The target is a DUF2489 domain-containing protein from Enterobacteriaceae; the DUF label marks a domain of unknown function. The chain used here may be one domain of the full protein.

Target sequence: MDANYIAYEALVVSREAADWAVWSALGTWFSGIITLVTAFVAFRALQTWKQQERHNEKKALKAALINYRNLLVMMPETLEPSEPDCRQPALLLQDSMNQIYLHVTLMEVTFDTSEIGRQFHALYNRHAEYMQGQAHREQIAELLIPFISEPFISGAYKSKPE

The site runs along a helix from Gln94 to Leu106, through a loop from Met107 to Asp112, and onto a second helical stretch from Phe120 to Asn125, with Glu53 at the edge. It mixes greasy and aromatic side chains (Leu102, Phe111, Phe120, Tyr124) with polar and acidic ones (Asp95, Asn98, Glu108, Asp112).

The binder is a nanobody, numbered sequentially along the chain shown rather than by an antibody scheme.

Starting binder: EVQLVESGGGLVQAGESLRLSCAASGSISGIFGVGWYRQPPGKQREGVAAITNDGQTSYAESVKGRFAISKANAKNTVYLQMNSLRPEDTAVYYCKVFKRGEDYWGQGTQVTVSS

Modelled complex:
């Protein structure tokens, strides 16, 4: 066999193997890219669902606070515990505070540093004083209005650790 | 002034049940409500269930229908019945008492659910 013919055939075979290797590498890269895009889309969908769940929790708390406000505006300026006409309204107000507690308790908050937790503790303390005849309705309203108005859409960025 | 003793944790298989107890002692008058919280490994603490002094209850959506919170006023004890346990329920479970505007925490009890 002529040495030039053998070298030519080896070159041709090597080039064909390189062409197939290129196509295999492209197929592998394409499949890998599709897998990564799919994983990224799935990851983003999970994060959106978690954000929706946290939004729904904050909506439930806001609804409970609004219900408490609606009951509070019908209450007297100071509660006289011995007055029979105050008994049923006072029970309804207490039930509404219980609902606020149940929602705050189940929210994901850091209890020492959470703005929601601090607002709830302040609100509860005024409510308890009012129920004992030791506070005015408007002292509760001063705490309640900012609490209802808390920007639930972006509240995480308003609490800075210090 | 409030001392809390948690008990009932342990290792169980998926699908089994556990009952956690939180017994309160000391200055227990004026307790407004009791909550159960859990901290899964590597995650933030989350609320599980709560009960007020008048017996109203609330549950996290992930445990609704499987867990039940109850109280025994004569024993000053709150129970968390955990049924149909799953591996994702694995966490340290904490009892918290809310009294007169203050929170009192228990020490935590480990619950481990193997698959």
């Amino acid at each position: 066999m002529d040495a030039n013919y053998i070298a030519y055939e080896a070159l041709v075979v090597s080039r064909e193997a390189a062409d197939w290797a290129v196509w295999s590498a492209l197929g592998t890269w394409f499949s890998g890219i599709i897998t990564l895009v799919t994983a990224f889309v799935a990851f983003r969908a999970l994060q959106t669902w978690k954000q929706q769940e946290r939004h729904n929790e904050k909506k439930a708390l806001k609804a409970a606070l609004i219900n408490y406000r609606n009951l509070l505006v019908m209450m007297p300026e100071t509660l006289e515990p011995s007055e029979p006409d105050c008994r049923q309204p006072a029970l309804l107000l207490q039930d509404s505070m219980n609902q606020i507690y149940l929602h705050v308790t189940l929210m994901e908050v850091t209890f020492d540093t959470s703005e929601i937790g601090r607002q709830f503790h302040a609100l509860y303390n005024r409510h308890a004083e009012y129920m004992q005849g030791q506070a005015h309705r408007e002292q509760i309203a001063e705490l309640l209005i900012p609490f209802i108005s808390e920007p639930f859409i972006s509240g995480a960025y308003k609490s800075k650790p210090e | 002034e409030v001392q809390l003793v948690e008990s009932g944790g342990g290792l169980v298989q998926a699908g089994e049940s556990l009952r956690l107890s939180c017994a309160a002692s000391g200055s227990i008058s004026g307790i407004f409500g009791v909550g159960w919280y859990r901290q899964p490994p590597g995650k933030q603490r989350e609320g599980v269930a709560a009960i007020t002094n008048d017996g109203q209850t609330s549950y996290a959506e992930s445990v609704k229908g499987r867990f039940a919170i109850s109280k025994a006023n004569a024993k000053n004890t709150v129970y968390l019945q955990m049924n149909s346990l799953r591996p994702e329920d694995t966490a340290v479970y904490y009892c918290k008492v809310f009294k007169r505007g203050e929170d009192y925490w228990g020490q935590g009890t480990q619950v481990t659910v193997s698959s």

In the starting model, binder Phe32 (CDR1) and Phe98 (CDR3) both lie against target Tyr101 and Tyr124. In CDR2, Thr52 touches Asn98, Tyr101 and Leu102, while Asp54 hydrogen-bonds to Asn98 but sits near the like-charged Asp95. All structures and outcomes here are computed, not measured. Each round tests one or two substitutions on the reference, meaning the best design so far.

### Round 1: T52S

How would binding to the target shift if the binder took on T52S?

Result: It would probably not shift; the predicted ranking is about the same, so the reference stays. Binder residue 52 is in CDR2. Thr52 touches target Asn98, Tyr101 and Leu102; Ser52 keeps Asn98 and Leu102 but loses Tyr101. Elsewhere, binder Ser58 gains a hydrogen bond to the backbone of Leu102, and Tyr37 reaches Val109. Serine is only slightly smaller and still polar, which may be why so little changes.

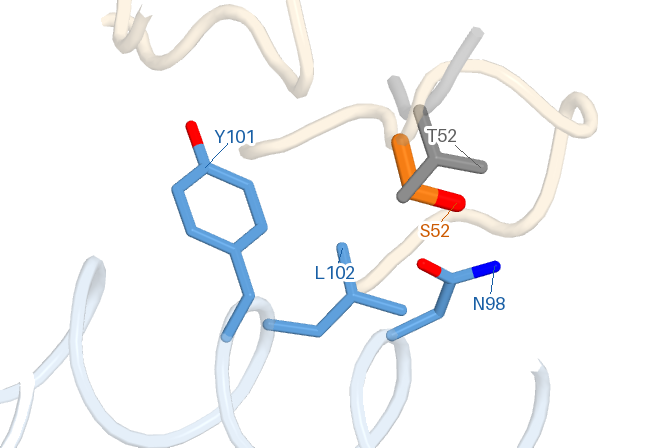
T52S with target Asn98, Tyr101 and Leu102 in blue; the old threonine is gray and the new serine orange. Each close-up shows one of several predicted models, with close polar atoms joined by dashes; the description keeps to bonds found in a majority of the models.

### Round 2: F98I

True or false: F98I strengthens binding to the target.

Result: False; binding is predicted to get weaker, and the reference is kept. In CDR3, Phe98 lies against target Tyr101, Phe120, His121 and Tyr124, three of them aromatic rings plus a histidine. The model does not place the Ile98 variant reliably, so its contacts cannot be read. A likely reason is that isoleucine lacks the flat aromatic ring that suits this cluster.

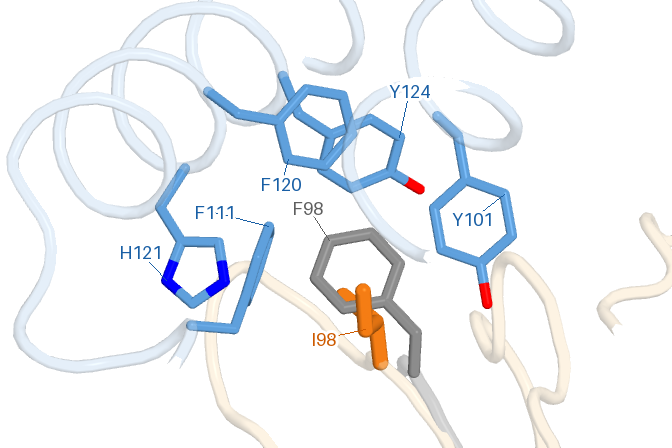
F98I beside target Tyr101, Phe111, Phe120, His121 and Tyr124.

### Round 3: I51W and Y59V

State whether I51W together with Y59V is favourable or unfavourable for binding.

Result: Favourable, by prediction; the double variant becomes the new reference. Both positions are in CDR2, at the margin of the interface. Residue 51 only grazes target Tyr101 and Leu102, before and after, and residue 59 likewise grazes Leu106. The one added contact is from binder Ala50, which now also meets Leu102. These contacts hardly explain the gain, and the pair was not separated, so neither substitution can be credited alone.

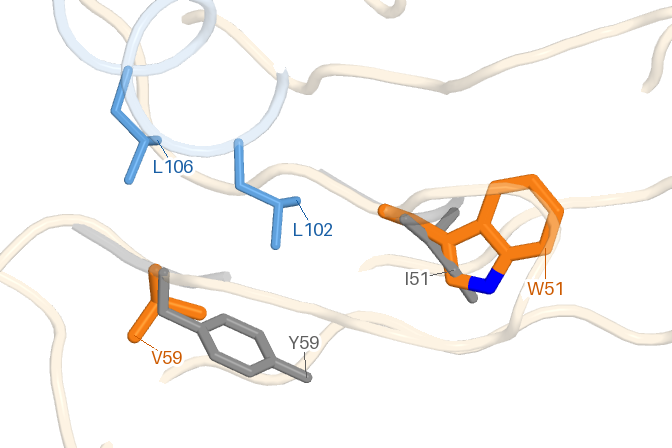
I51W and Y59V near target Leu102 and Leu106.

### Round 4: T52F

Would the T52F variant hurt the binder's grip on the target?

Result: Yes, it would be expected to weaken binding, so the reference is unchanged. Thr52 in CDR2 sits over target Asn98, Tyr101 and Leu102. With Phe52 the binder settles in a different pose, where the new ring lies against target Arg69 and Val73 instead. Phenylalanine is much bulkier than threonine, and probably does not fit the space that threonine occupied.

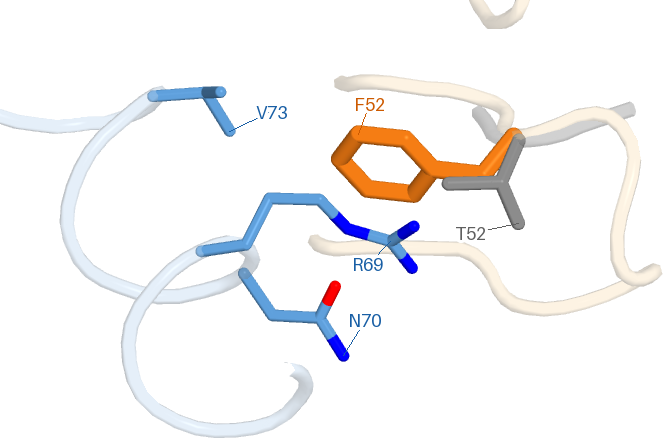
T52F near target Arg69, Asn70 and Val73, with the old binder laid onto the new pose.

### Round 5: K96H

I would be grateful to learn whether the K96H variant is expected to keep, gain or lose binding to the target.

Result: Likely to gain binding, so K96H joins the reference. Lys96, in CDR3, only skims target Glu108, Val109 and Phe111. His96 settles firmly against Phe111, and histidine's aromatic ring is plausibly a better partner for that side chain than lysine's flexible, charged one. Nearby, binder Trp105 gains a hydrogen bond to Asp112. Asp103 also moves against Asp112, though the two carry like charges, and Tyr37 gives up its hydrogen bond to the backbone of Thr105.

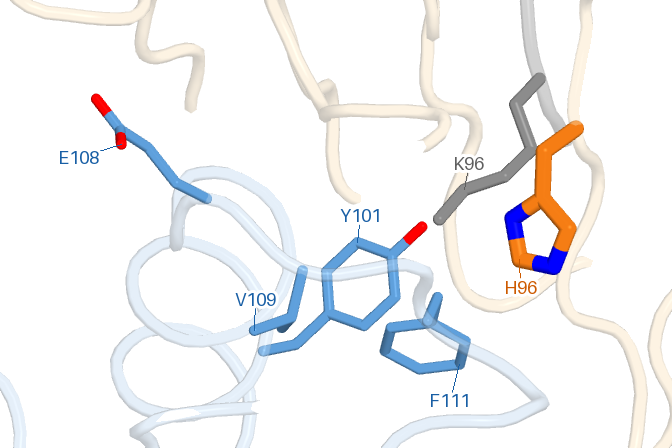
K96H with target Tyr101, Glu108, Val109 and Phe111.

### Round 6: G33R and D54E

How would binding to the target shift if the binder took on G33R and D54E?

Result: It would likely weaken, and by a large margin; the reference stands. Gly33 in CDR1 lightly touches target Tyr101. Asp54 in CDR2 hydrogen-bonds to Asn98 but lies close to Asp95, of like charge. The variant's placement is too uncertain to give new contacts. Arginine is far bulkier than glycine, which may be part of the trouble, and glutamate keeps the negative charge near Asp95. The two effects cannot be told apart.

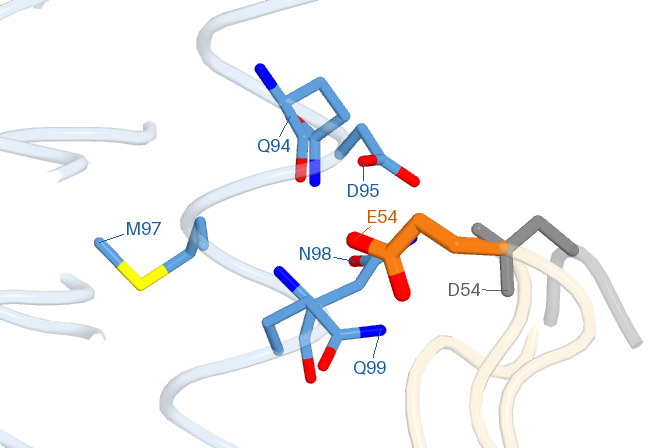
D54E near target Gln94, Asp95, Met97, Asn98 and Gln99, with the variant laid onto the earlier design's pose.

### Round 7: F32V and G101N

True or false: F32V with G101N strengthens binding to the target.

Result: False; the prediction is weaker binding, and the reference does not change. In CDR1, Phe32 covers target Met97, Asn98, Tyr101 and Tyr124, whereas Val32 keeps only Tyr124. In CDR3, Asn101 does better than the glycine it replaces, adding a hydrogen bond to the backbone of His121 and contact with Asn125. Binder Ser58 also lets go of Leu102. The smaller valine probably leaves target surface uncovered, though the pair is not separated.

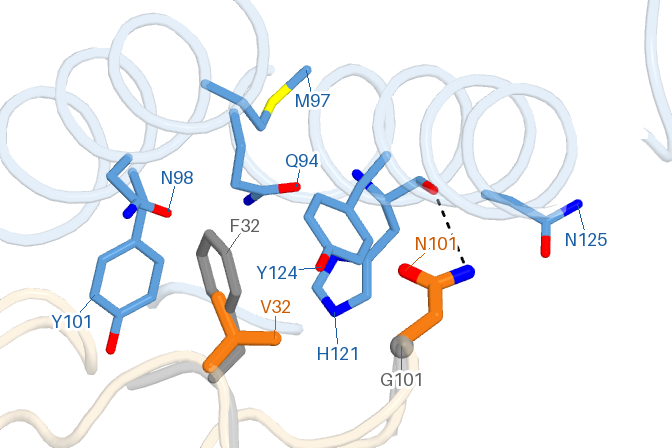
F32V and G101N among target Gln94, Met97, Asn98, Tyr101, His121, Tyr124 and Asn125.

### Round 8: W51L and D103Y

State whether W51L together with D103Y is favourable or unfavourable for binding.

Result: Unfavourable, according to the prediction; the reference is retained. Residue 51 in CDR2 grazes target Tyr101 and Leu102 whether it is tryptophan or leucine. In CDR3, Asp103 touches Phe111, Asp112 and His121 and hydrogen-bonds to His121. Tyr103 keeps Phe111 and His121 but bonds to Thr105 instead. Around it, binder His96 leaves Phe111 and Trp105 loses Asp112. The bulkier tyrosine may disturb these neighbours, but W51L could also contribute.

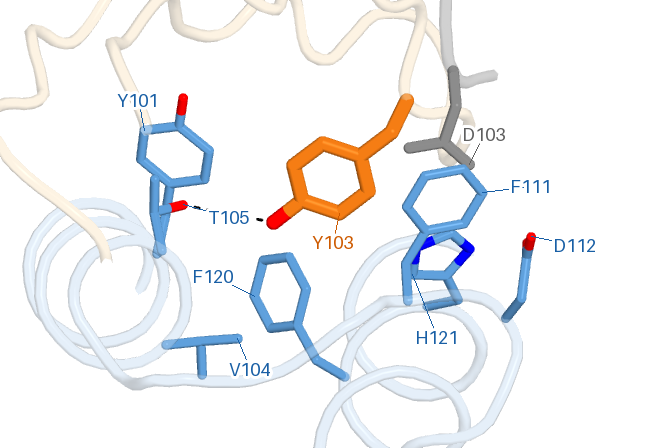
D103Y with target Tyr101, Val104, Thr105, Phe111, Asp112, Phe120 and His121.

### Round 9: F32I

Would the F32I variant hurt the binder's grip on the target?

Result: Yes, it is predicted to weaken binding, and the reference stays in place. This time residue 32 of CDR1 changes alone. Ile32 still lies against target Tyr101 and Tyr124 but no longer reaches Met97 or Asn98, and binder Ser58 loses Leu102. Isoleucine is greasy, like phenylalanine, but smaller and without a ring, so it likely covers less of this surface.

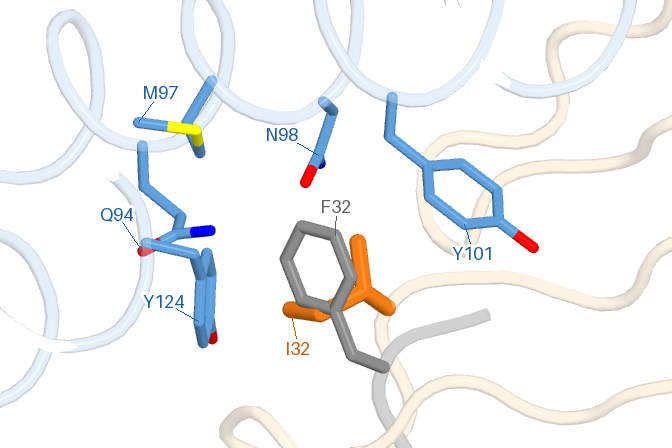
F32I among target Gln94, Met97, Asn98, Tyr101 and Tyr124.

### Round 10: V59W and D103H

I would be grateful to learn whether the variant with V59W and D103H is expected to keep, gain or lose binding to the target.

Result: Likely to lose binding, with a large predicted drop; the reference is not replaced. Val59 in CDR2 grazes target Leu106, while Trp59 finds no lasting contact. In CDR3, Asp103 gives up Phe111, Asp112 and His121; His103 turns to Thr105 and Glu108, hydrogen-bonding to the latter. Binder Ser58 and Phe98 also lose contacts, with Leu102 and Phe111 respectively. The new bond evidently does not make up for these losses, but the blame cannot be divided.

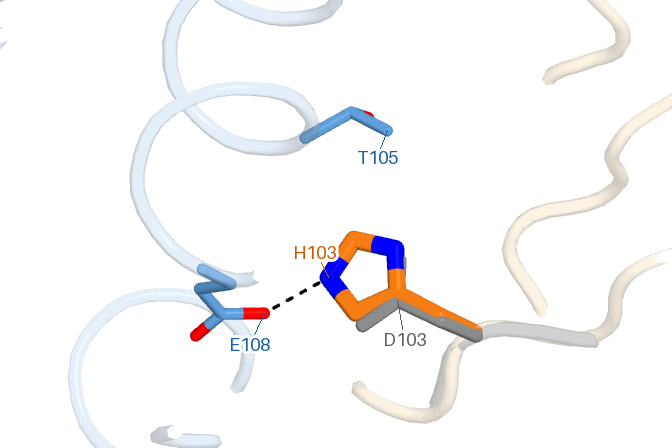
D103H near target Thr105 and Glu108, with the old binder laid onto the new pose.

### Round 11: F32L and V59K

How would binding to the target shift if the binder took on F32L and V59K?

Result: It would likely weaken, so the reference carries on as before. Leu32 in CDR1 keeps target Tyr101 and Tyr124 but loses Met97 and Asn98. Lys59 in CDR2 only skims Leu106, as valine does. Binder Ser58 gains Leu106, while Asp103 and Trp105 both come away from Asp112. Leucine's smaller, ringless side chain is a plausible cause, though V59K may share in it.

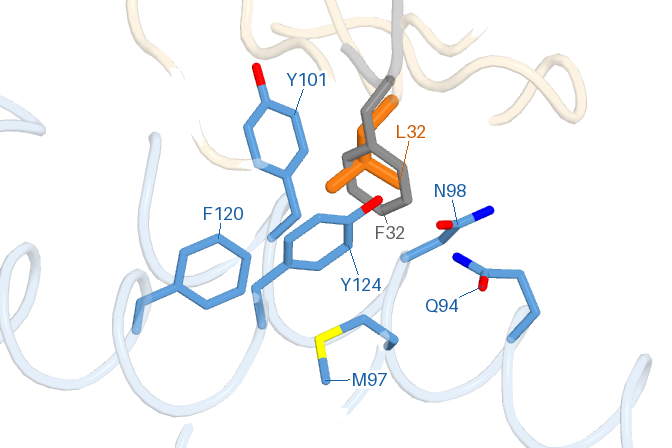
F32L among target Gln94, Met97, Asn98, Tyr101, Phe120 and Tyr124.

### Round 12: D54N and R100G

True or false: D54N with R100G strengthens binding to the target.

Result: True, binding is predicted to improve, and both substitutions enter the reference. Asp54 in CDR2 bonds to target Asn98 but sits near like-charged Asp95. Asn54 hydrogen-bonds to both, and its neighbour Asn53 gains a bond to Asn98. Removing the negative charge probably turns a repulsion into an attraction. Residue 100 in CDR3 merely brushes Tyr124 as either arginine or glycine, so its share is unclear.

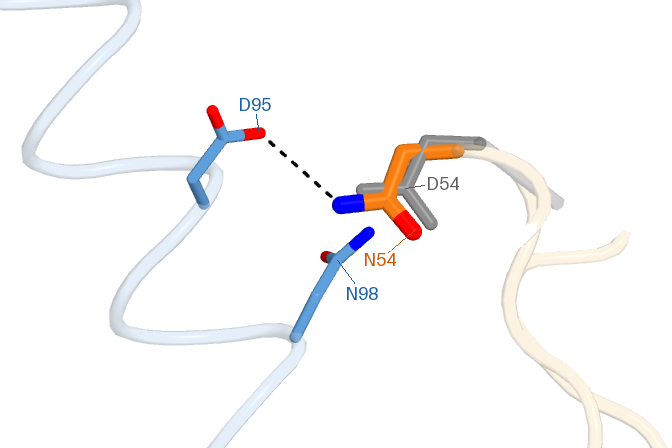
D54N with target Asp95 and Asn98.

### Round 13: A50T and F98I

State whether A50T together with F98I is favourable or unfavourable for binding.

Result: Unfavourable, with a large predicted loss; the reference holds. Thr50 in CDR2 actually adds contacts, touching target Tyr101 and Leu102 as well as Thr105. Ile98 in CDR3 keeps Tyr101, Phe111, Phe120 and Tyr124 but drops His121. Binder Asn54 no longer lies against Asn98, and Asp103 moves off Asp112. Losing the aromatic ring at 98 fits the result, but A50T is not cleared.

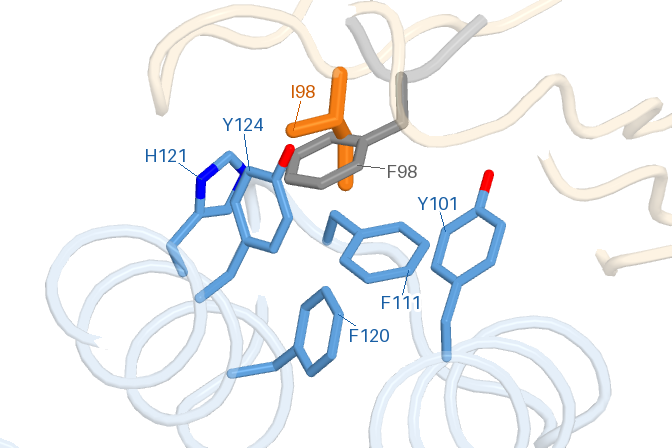
F98I among target Tyr101, Phe111, Phe120, His121 and Tyr124.

### Round 14: N54G and F98Y

Would the variant with N54G and F98Y hurt the binder's grip on the target?

Result: Yes, weaker binding is expected, and the reference remains. Tyr98 in CDR3 touches the same five target residues as Phe98: Tyr101, Phe111, Phe120, His121 and Tyr124. In CDR2, Gly54 loses the hydrogen bonds to Asp95 and Asn98, and binder Asn53 loses its bond to Asn98. Glycine has no side chain to make such bonds, a likely factor, although the tyrosine's added hydroxyl could also matter.

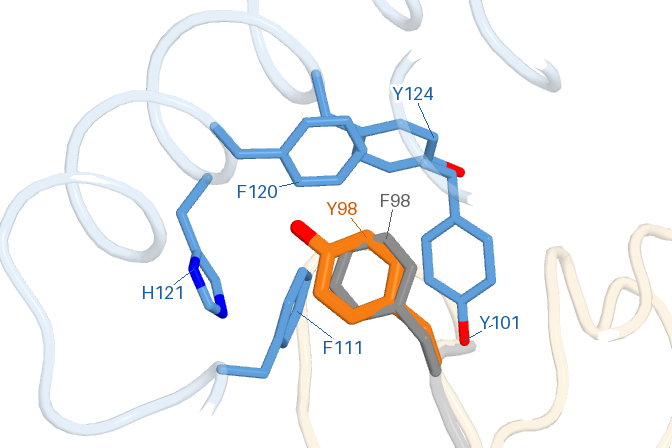
F98Y among target Tyr101, Phe111, Phe120, His121 and Tyr124.

### Round 15: F32Q and G100R

I would be grateful to learn whether the variant with F32Q and G100R is expected to keep, gain or lose binding to the target.

Result: Likely to lose binding, and heavily by prediction; the reference is untouched. Gln32 in CDR1 hydrogen-bonds to target Tyr124 and lies against it, but leaves Met97, Asn98 and Tyr101. Arg100 in CDR3 only skims Tyr124 and Gln132. Binder Asn54 also loses its contact with Asn98. A polar, ringless side chain probably makes a poor substitute for phenylalanine here, though G100R may add to the loss.

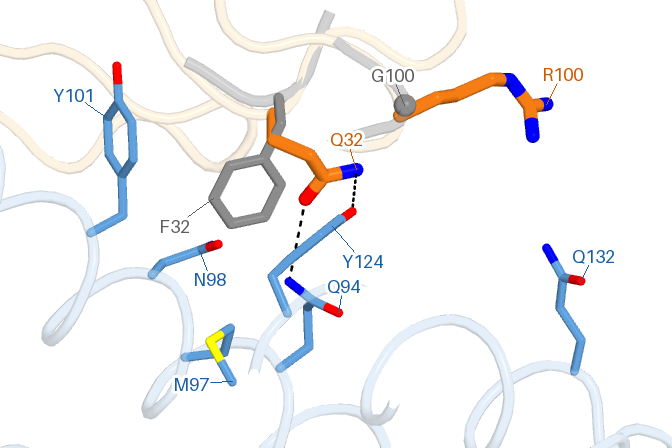
F32Q and G100R near target Gln94, Met97, Asn98, Tyr101, Tyr124 and Gln132.

### Round 16: F98I and G101S

How would binding to the target shift if the binder took on F98I and G101S?

Result: It would likely weaken, with a large predicted loss, so the reference survives. Both residues are in CDR3. Ile98 holds on to target Tyr101, Phe111 and Phe120 but loses His121 and Tyr124. Gly101 grazes His121, Tyr124 and Asn125, while Ser101 skims only Asn125. The missing aromatic ring at 98 again fits the outcome, with an unknown share from G101S.

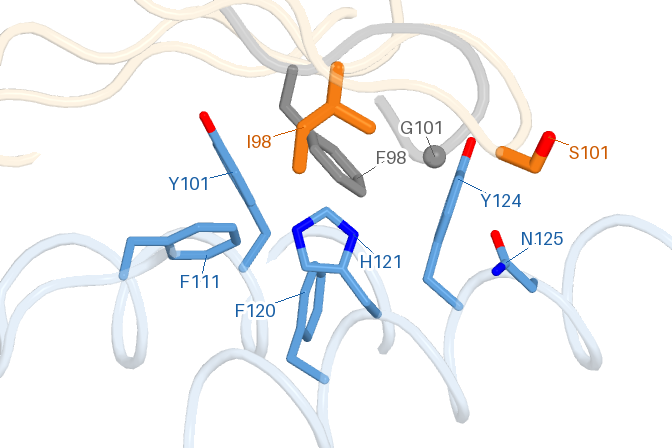
F98I and G101S among target Tyr101, Phe111, Phe120, His121, Tyr124 and Asn125.

### Round 17: T52Q

True or false: T52Q strengthens binding to the target.

Result: False; binding is predicted to get weaker, and the reference is kept. Gln52 in CDR2 keeps threonine's contacts with target Asn98, Tyr101 and Leu102, and even adds a hydrogen bond to Asn98. But binder Asn53 loses its bond to Asn98, and Asn54 loses its bonds to both Asp95 and Asn98. The longer side chain probably disrupts its neighbours, costing more than it brings.

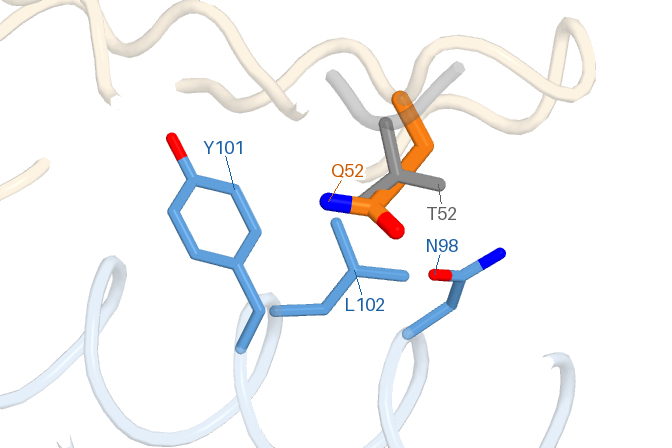
T52Q with target Asn98, Tyr101 and Leu102.

### The best design and what the target wants

The best design is the reference left by round 12, carrying I51W, Y59V, K96H, D54N and R100G. It is predicted to bind far better than the start.

Final binder: EVQLVESGGGLVQAGESLRLSCAASGSISGIFGVGWYRQPPGKQREGVAAWTNNGQTSVAESVKGRFAISKANAKNTVYLQMNSLRPEDTAVYYCHVFKGGEDYWGQGTQVTVSS

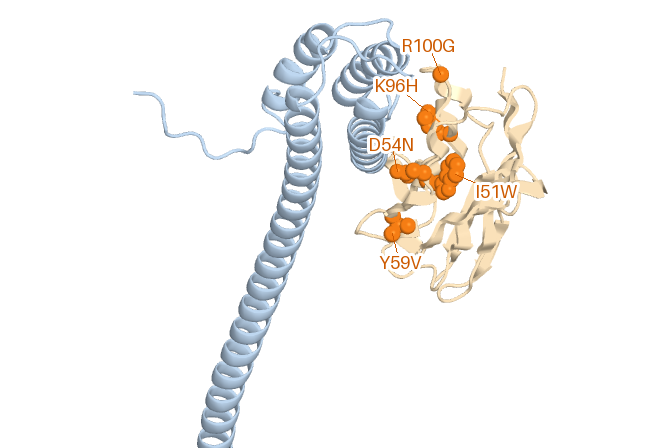
The whole final complex, with the target pale blue, the binder pale orange, and the side chains that differ from the start shown as orange spheres.

The predictions favor a phenylalanine at each of two binder positions. At 32, facing target Met97, Asn98, Tyr101 and Tyr124, isoleucine alone is worse, and valine, leucine and glutamine all lose in pairs. At 98, in the aromatic pocket around Tyr101, Phe111, Phe120 and Tyr124, isoleucine loses alone and in both pairs; tyrosine loses too, but only alongside N54G.

Near target Asp95 and Asn98, they favor a neutral side chain at 54 that can hydrogen-bond. Asparagine comes with a gain, while glutamate and glycine come with losses, all in pairs. Next door, 52 should stay small: serine matches threonine, but phenylalanine and glutamine are worse.

Against Phe111, histidine at 96 is favored over lysine, on the evidence of a single substitution. Aspartate is the safer choice at 103 despite the nearby Asp112, since tyrosine and histidine both accompany losses, though never tested alone.

Elsewhere the lessons are looser. Tryptophan at 51 and valine at 59 arrive together with a gain that their contacts do not explain. Changes at 33, 50 and 101 appear only in losing pairs, so leaving them alone is a cautious choice, not a proven rule. The broader warning is to avoid trading the aromatic rings for smaller side chains, placing negative charge beside Asp95, or counting a new hydrogen bond as progress before checking what its neighbours lose.